# Nanobody mutations against the PC4 domain protein of Volvox reticuliferus

The site on this target posed a mixed chemical problem. Acidic side chains, hydrophobic groups and exposed backbone lay close together, so a binder had to cover greasy surface without leaving polar groups buried and unpaired. The target was the transcriptional coactivator p15 (PC4) C-terminal domain-containing protein from Volvox reticuliferus, and the binder was a nanobody (VHH).

Target sequence: MLPGKKGIALSPADWATLSSHLADVDAALKRRDMGFCLQLSGMRRVSLSEFKGVTYVGVREYYDKGSGELVPGQKGLNMNPAQWGACVAGAPAITAALQQAQAGR

Starting nanobody: QVQLQESGGGLVQAGGSLRLSCAASGTSIRYSPMGWYRQAPGKQREWVAGIASNGNTNYADFVKGRFTISRDNAKNTVFLQMNSLKPEDTAVYYCNRIKILGNSERDPWGKGTQVTVSS

Backbone model:
Amino acid sequence: MLPGKKGIALSPADWATLSSHLADVDAALKRRDMGFCLQLSGMRRVSLSEFKGVTYVGVREYYDKGSGELVPGQKGLNMNPAQWGACVAGAPAITAALQQAQAGR
Amino acid sequence: QVQLQESGGGLVQAGGSLRLSCAASGTSIRYSPMGWYRQAPGKQREWVAGIASNGNTNYADFVKGRFTISRDNAKNTVFLQMNSLKPEDTAVYYCNRIKILGNSERDPWGKGTQVTVSS
């Protein structure tokens, strides 16, 4: 069972930011760069975490409590490498769908 | 294999200024939130300032606008401009990536750079 309940939704702007950096996230995952932290809007960030030898790509709210550390919030999701791979493979379709929805508004 | 090298410290009179530099090697800091920390004798290392990957900054309360953190991703370097220095700022200053609680351990700390502020 993965940590936390899912409840975070990315805005179209956050998706645009994430999708424009997929190669960088993927490279960080491959080299296990645990300091990787792509800023999204507000308190949301893309970061890496490890549990029982598996490195996850996470999208989560983080809080800066003024102590020089980022504290993870309860809202977020973690993707194992297979889930991350599916996200990457599906990204063009998601992007196209969002562009159509924004254009039809 | 990450190495952090701090420089720019020295002895300065109260009210003076210093500019610290932190050169990183063995990794790119482009997508890393970075911080400056300090440790005075007999005290725990404490956070001074932070800068996010997108350039957003934040500061400990005791800074009160006297210090400015900045970064140059092309040079893989972080800076701390320190103005209006006080004897209480005397410490060894270190840089490091900001810890993301629950993730992996920090990079190894560098040797630091000594800042001594005389009254």

All structures and effects on binding came from computational prediction, and none was measured. Each design added a mutation to the incumbent, meaning the best design up to that point. Mutations always refer to the binder, and numbering is sequential along each chain rather than by an antibody scheme.

## 1. N58I

Binder N58, in CDR2, hydrogen-bonded to target D64. In simulations of the complex, the N58I variant was predicted to bind less favorably than the starting design, which remained the incumbent. No reliable pose emerged. Isoleucine's side chain cannot donate a hydrogen bond, and a branched hydrocarbon probably made a poor neighbor for the carboxylate.

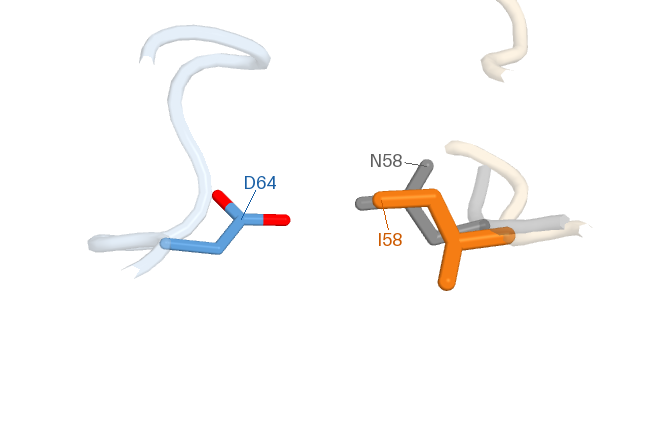
N58I beside target D64, with the old side chain in gray, the new one in orange and target residues in blue. These views use one predicted model apiece and draw its polar contacts as dashes; the text follows the consensus of the predictions, so the two can differ.

## 2. S32N

Binder S32, in CDR1, only grazed target G35. The S32N variant's affinity was estimated to be lower than the incumbent's, and it was dropped. Its placement on the target was uncertain. The larger amide may have lacked room, although so faint an original contact explained little.

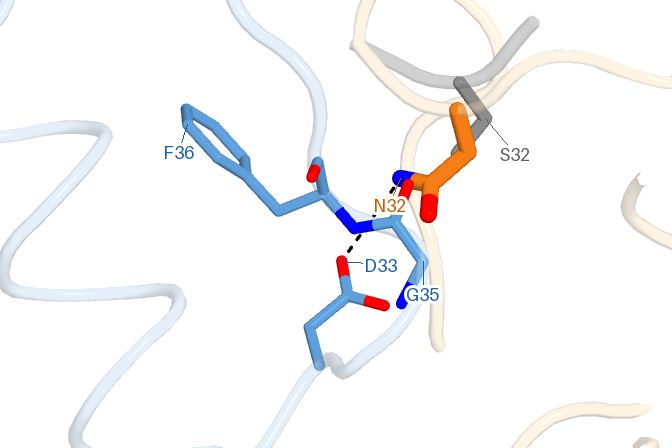
S32N with target D33, G35 and F36.

## 3. L101V

Binder L101, in CDR3, formed a backbone-to-backbone hydrogen bond with target L70 and rested against V71. Per the model, L101V probably boosted affinity, and it became the incumbent. Valine kept both contacts and also lay against target E69. Its beta-branched side chain favors an extended backbone, which may have suited this strand-like pairing.

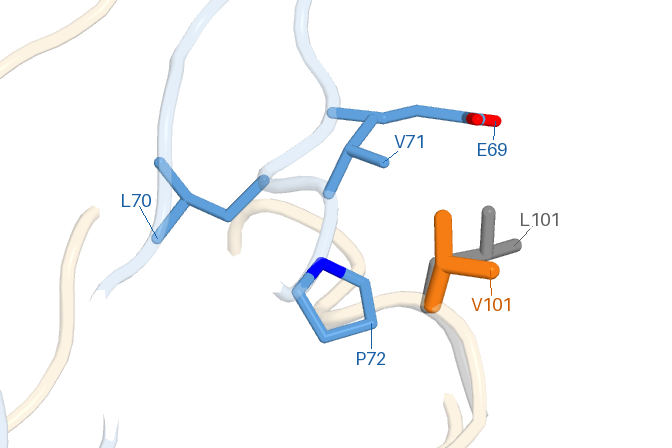
L101V with target E69, L70, V71 and P72.

## 4. R106E

Binder R106, in CDR3, brushed target G68 and E69. When R106E was modeled, the stability of the complex was essentially unaffected, and the incumbent stayed. The glutamate made no lasting contact with the target. Tolerance of a charge reversal suggested that this position contributed little.

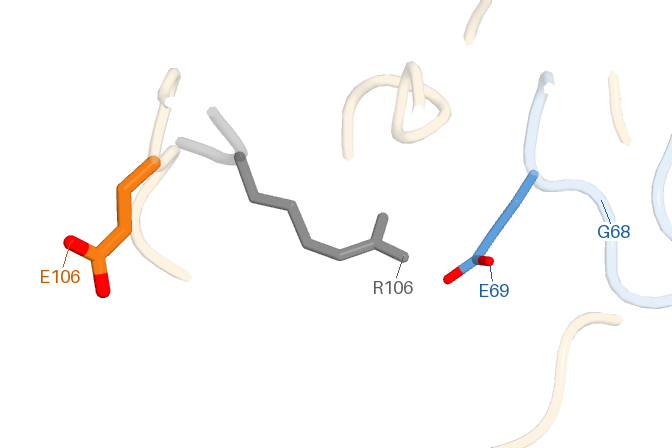
R106E near target G68 and E69.

## 5. K99P

Binder K99, in CDR3, lay against target E69 and shared a backbone hydrogen bond with L70. K99P was predicted to make the nanobody bind far worse, and it was discarded. The model could not place this variant with confidence. Proline lacks a backbone NH and restricts the chain's shape, either of which could have broken the pairing with target L70.

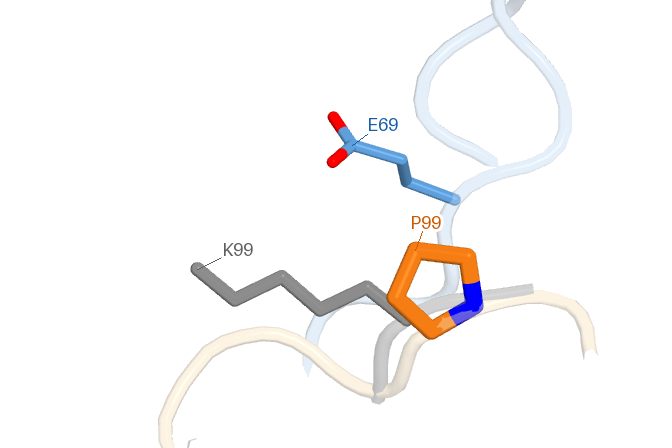
K99P beside target E69.

## 6. S53R

Binder S53, in CDR2, hydrogen-bonded to the backbone of target C37. Introduced into the incumbent, S53R produced a large loss in predicted binding and was not kept. No dependable pose was found. Serine can sit very close to a backbone, and the long, charged arginine probably did not fit that space.

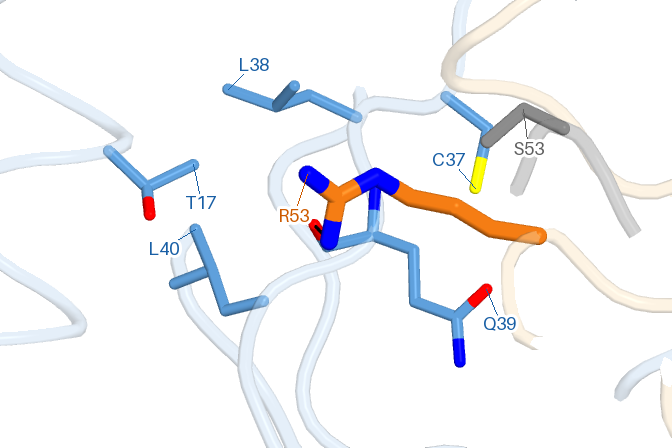
S53R with target T17, C37, L38, Q39 and L40.

## 7. N103K

Binder N103, in CDR3, hydrogen-bonded to target S47 and Y62 and touched S49. In simulations, the N103K variant was predicted to bind less favorably than the incumbent, and it was set aside. Lysine bonded to target S47 and the L48 backbone, but the Y62 and S49 contacts disappeared, as did binder I100's packing against target C37. A compact amide apparently suited this polar patch better than a long cation.

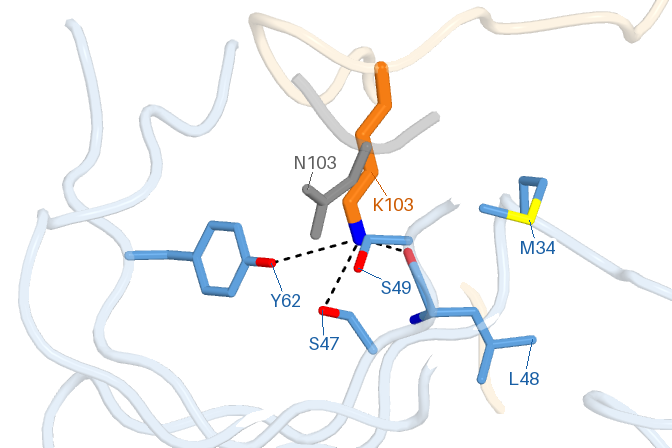
N103K with target M34, S47, L48, S49 and Y62.

## 8. I98K

Binder I98, in CDR3, sat against target G68, E69 and L70. The I98K variant's affinity was estimated to be higher than the incumbent's, so it took over, carrying L101V+I98K. Lysine formed a salt bridge with target D64, and binder P33 gained contact with target L70. The likely benefit was a positive charge within reach of an acidic loop, where isoleucine had offered only nonpolar contact.

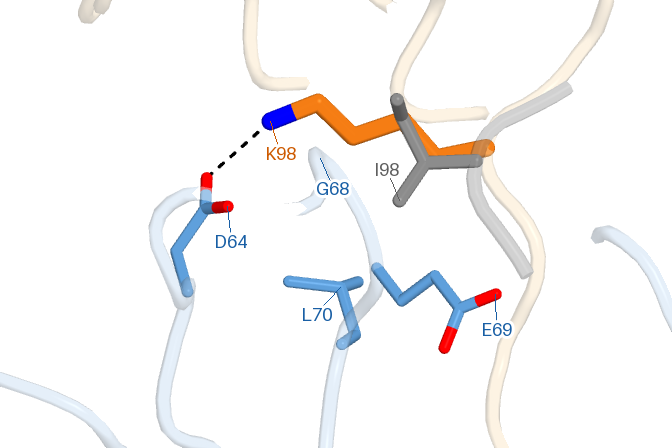
I98K with target D64, G68, E69 and L70.

## 9. N103G

In the new incumbent, binder N103 hydrogen-bonded to the backbone of target L48. Per the model, N103G probably lowered affinity, and asparagine was retained. Glycine was left only skimming target L48. Removing the side chain probably cost a polar anchor and may also have loosened CDR3.

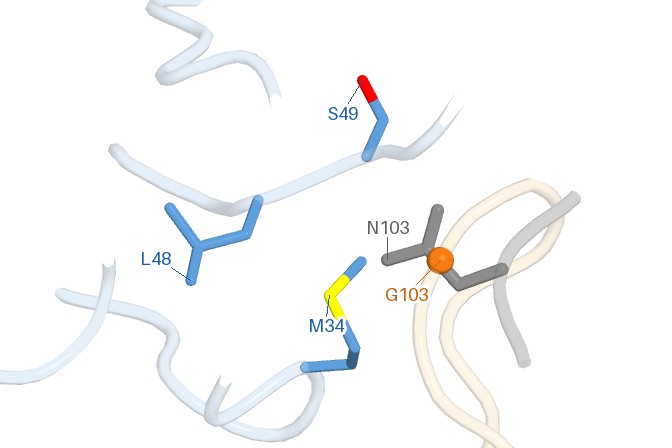
N103G with target M34, L48 and S49.

## 10. N54H

Binder N54, in CDR2, rested on target Q39. When N54H was modeled, the complex was destabilized, and the incumbent stood. Histidine still touched target Q39, but neighboring binder S53 lost the hydrogen bond it had been making to the Q39 backbone. The ring may have nudged the CDR2 turn out of position.

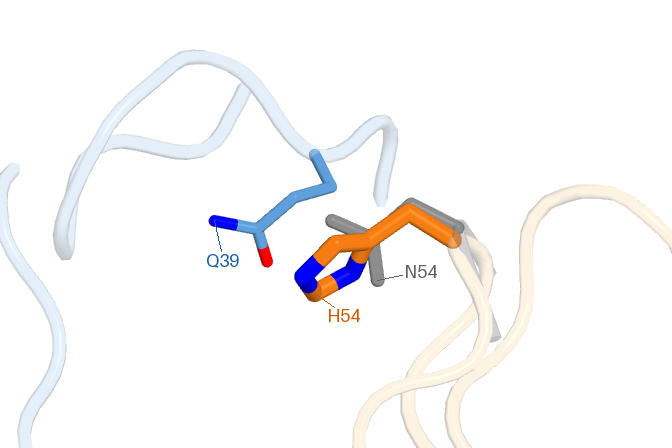
N54H beside target Q39.

## 11. N58F

Binder N58 still hydrogen-bonded to target D64. N58F was predicted to make the nanobody bind worse and was rejected. Phenylalanine hardly reached target D64. Binder T27 gained a hydrogen bond to target D33, but binder Y31 and S53 lost theirs to the target C37 backbone, and binder S32 lost its bond to the G35 backbone. These scattered changes suggested that the bulky ring shifted the whole nanobody.

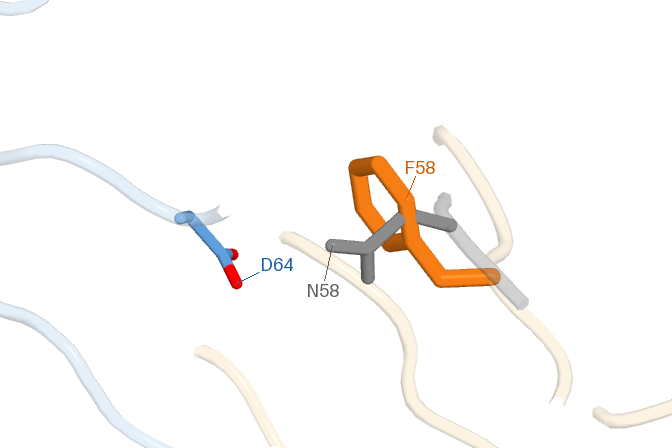
N58F beside target D64.

## 12. N54L

Binder N54 lay against target Q39. Introduced into the incumbent, N54L produced a large loss in computed binding and went no further. The variant had no trustworthy pose. Asparagine readily adopts the backbone angles of tight turns, so both leucine and histidine may have strained CDR2. Leucine also offered nothing polar to the target's glutamine.

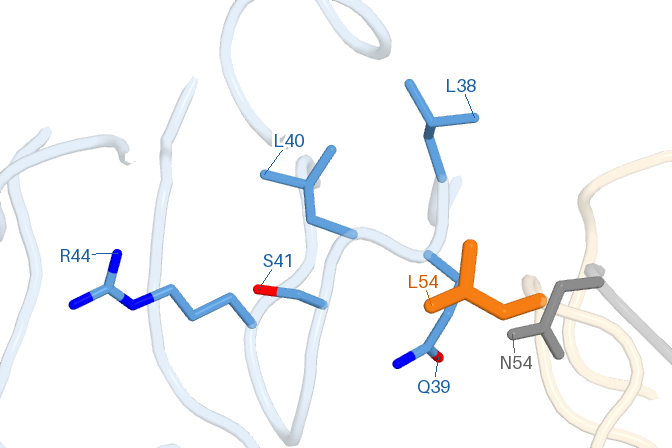
N54L, laid onto the earlier design's pose, with target L38, Q39, L40, S41 and R44.

## 13. R97P

Binder R97, at the base of CDR3, formed a salt bridge with target D33 and leaned on G35. In simulations, the R97P variant's predicted binding was far less favorable than the incumbent's, and arginine stayed. No convincing pose was obtained. Proline removed the charge and probably distorted the strand leading into CDR3, and the two effects could not be separated.

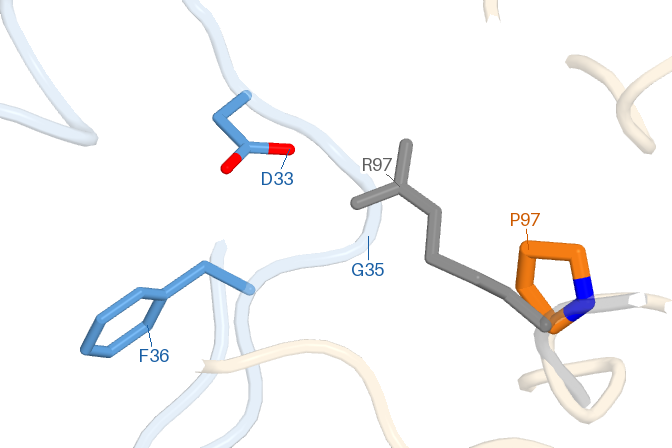
R97P with target D33, G35 and F36.

## 14. N58R

The partner of binder N58 was again target D64. The N58R variant's affinity was estimated to be far lower than the incumbent's, and it was dropped. Arginine did form a salt bridge with target D64, along with packing and a hydrogen bond to its backbone, and binder T27 bonded to target D33. However, binder S53 lost its bond to the target Q39 backbone, and binder I100 left target C37. Accommodating the longer side chain probably cost more than the charge pair returned.

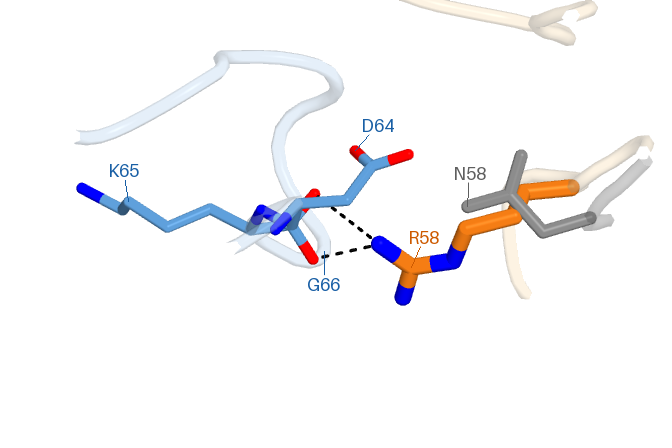
N58R with target D64, K65 and G66.

## 15. P33A

Binder P33, in CDR1, sat against target C37 and L70. Per the model, P33A probably boosted affinity, making L101V+I98K+P33A the incumbent. Alanine only lightly touched target C37, R45 and L70. Binder T27 gained a hydrogen bond to target D33, framework Y37 gained one to the target G68 backbone, and binder K98 settled against target L70.

In exchange, binder S32 and S53 lost their bonds to the backbone of target G35 and C37, respectively, and binder I100 lost contact with C37. Removing the rigid ring may have let the nanobody reseat, but these trades did not clearly explain the gain.

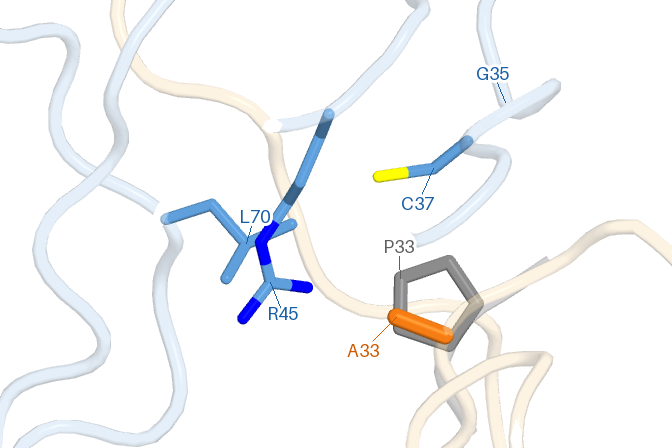
P33A with target G35, C37, R45 and L70.

## 16. N58H

Binder N58 had kept its hydrogen bond to target D64. When N58H was modeled, the complex was strongly destabilized, and the incumbent was unchanged. Histidine preserved that bond, and binder S53 regained one to the target C37 backbone, so the contacts did not account for the loss. All the replacements tried here were bulkier than asparagine, which suggested that fit mattered as well as hydrogen bonding.

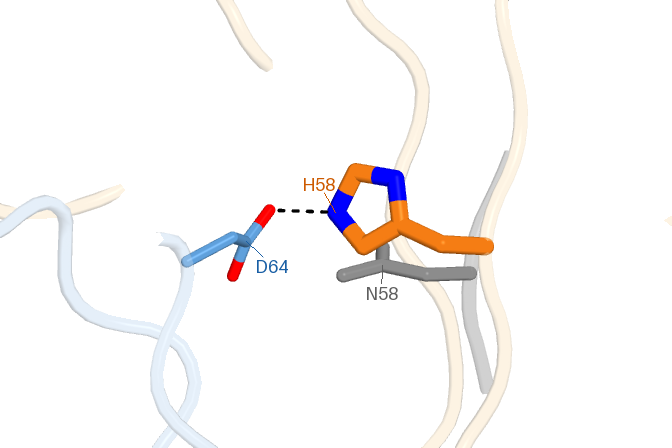
N58H beside target D64.

## 17. Y31F

Binder Y31, in CDR1, packed against target H21, D24, F36 and L38, hydrogen-bonded to D24, and paired its backbone with C37. Y31F was predicted to make the nanobody bind better, and it joined the incumbent. Phenylalanine kept the packing and backbone pairing, giving up only the bond to target D24. The hydroxyl may not have repaid the cost of shedding water in this partly hydrophobic site.

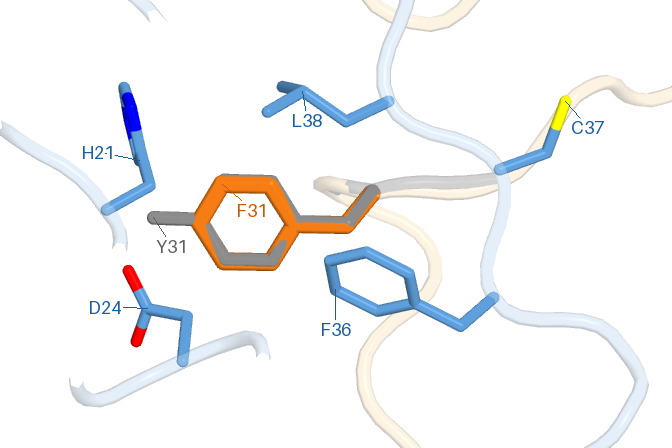
Y31F with target H21, D24, F36, C37 and L38.

## 18. I100L

Binder I100, in CDR3, nestled against target Y62 and L70. Introduced into the incumbent, I100L produced a loss in predicted binding and was not adopted. Leucine kept those contacts and added target C37, while binder V101 reached target P72, so lost packing was not the explanation. As at binder position 101, beta-branching may have better supported the extended backbone.

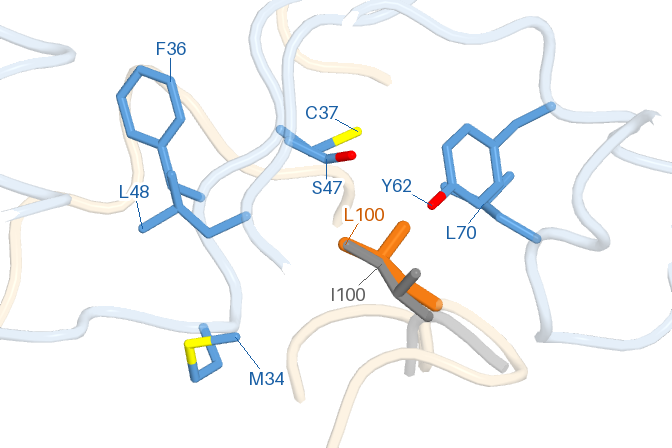
I100L with target M34, F36, C37, S47, L48, Y62 and L70.

## The final design and the target's preferences

The best design overall was Y31F+P33A+I98K+L101V. It was predicted to bind far better than the starting nanobody, with moderate confidence in the modeled interface.

Final nanobody: QVQLQESGGGLVQAGGSLRLSCAASGTSIRFSAMGWYRQAPGKQREWVAGIASNGNTNYADFVKGRFTISRDNAKNTVFLQMNSLKPEDTAVYYCNRKKIVGNSERDPWGKGTQVTVSS

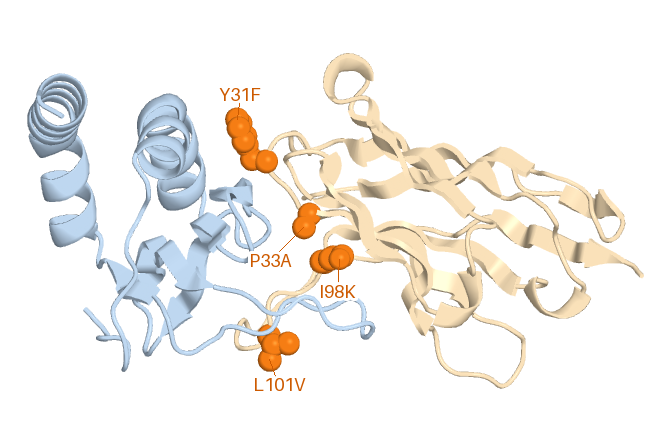
The final complex, with the target in pale blue, the binder in pale orange and side chains that differ from the start as orange spheres.

The predictions favored an extended CDR3 whose K99 and V101 paired with the backbone of target L70, with beta-branched hydrophobic residues at binder positions 100 and 101. Positive charges at binder 97 and 98 met target D33 and D64. In CDR1, phenylalanine was preferred at binder 31, against target H21, D24, F36 and L38, and alanine was preferred to proline at 33. Framework Y37 and W47 met the target's G66 to G68 loop but were never varied.

Compact polar residues were favored elsewhere: binder S53 and N54 at target Q39, binder N58 at target D64, and binder N103 at the target L48 backbone. The predictions argued against proline at binder 97 or 99, larger side chains at 32, 53, 54 or 58, and lysine or glycine at 103. Added contacts, even a salt bridge, did not by themselves bring better predicted binding.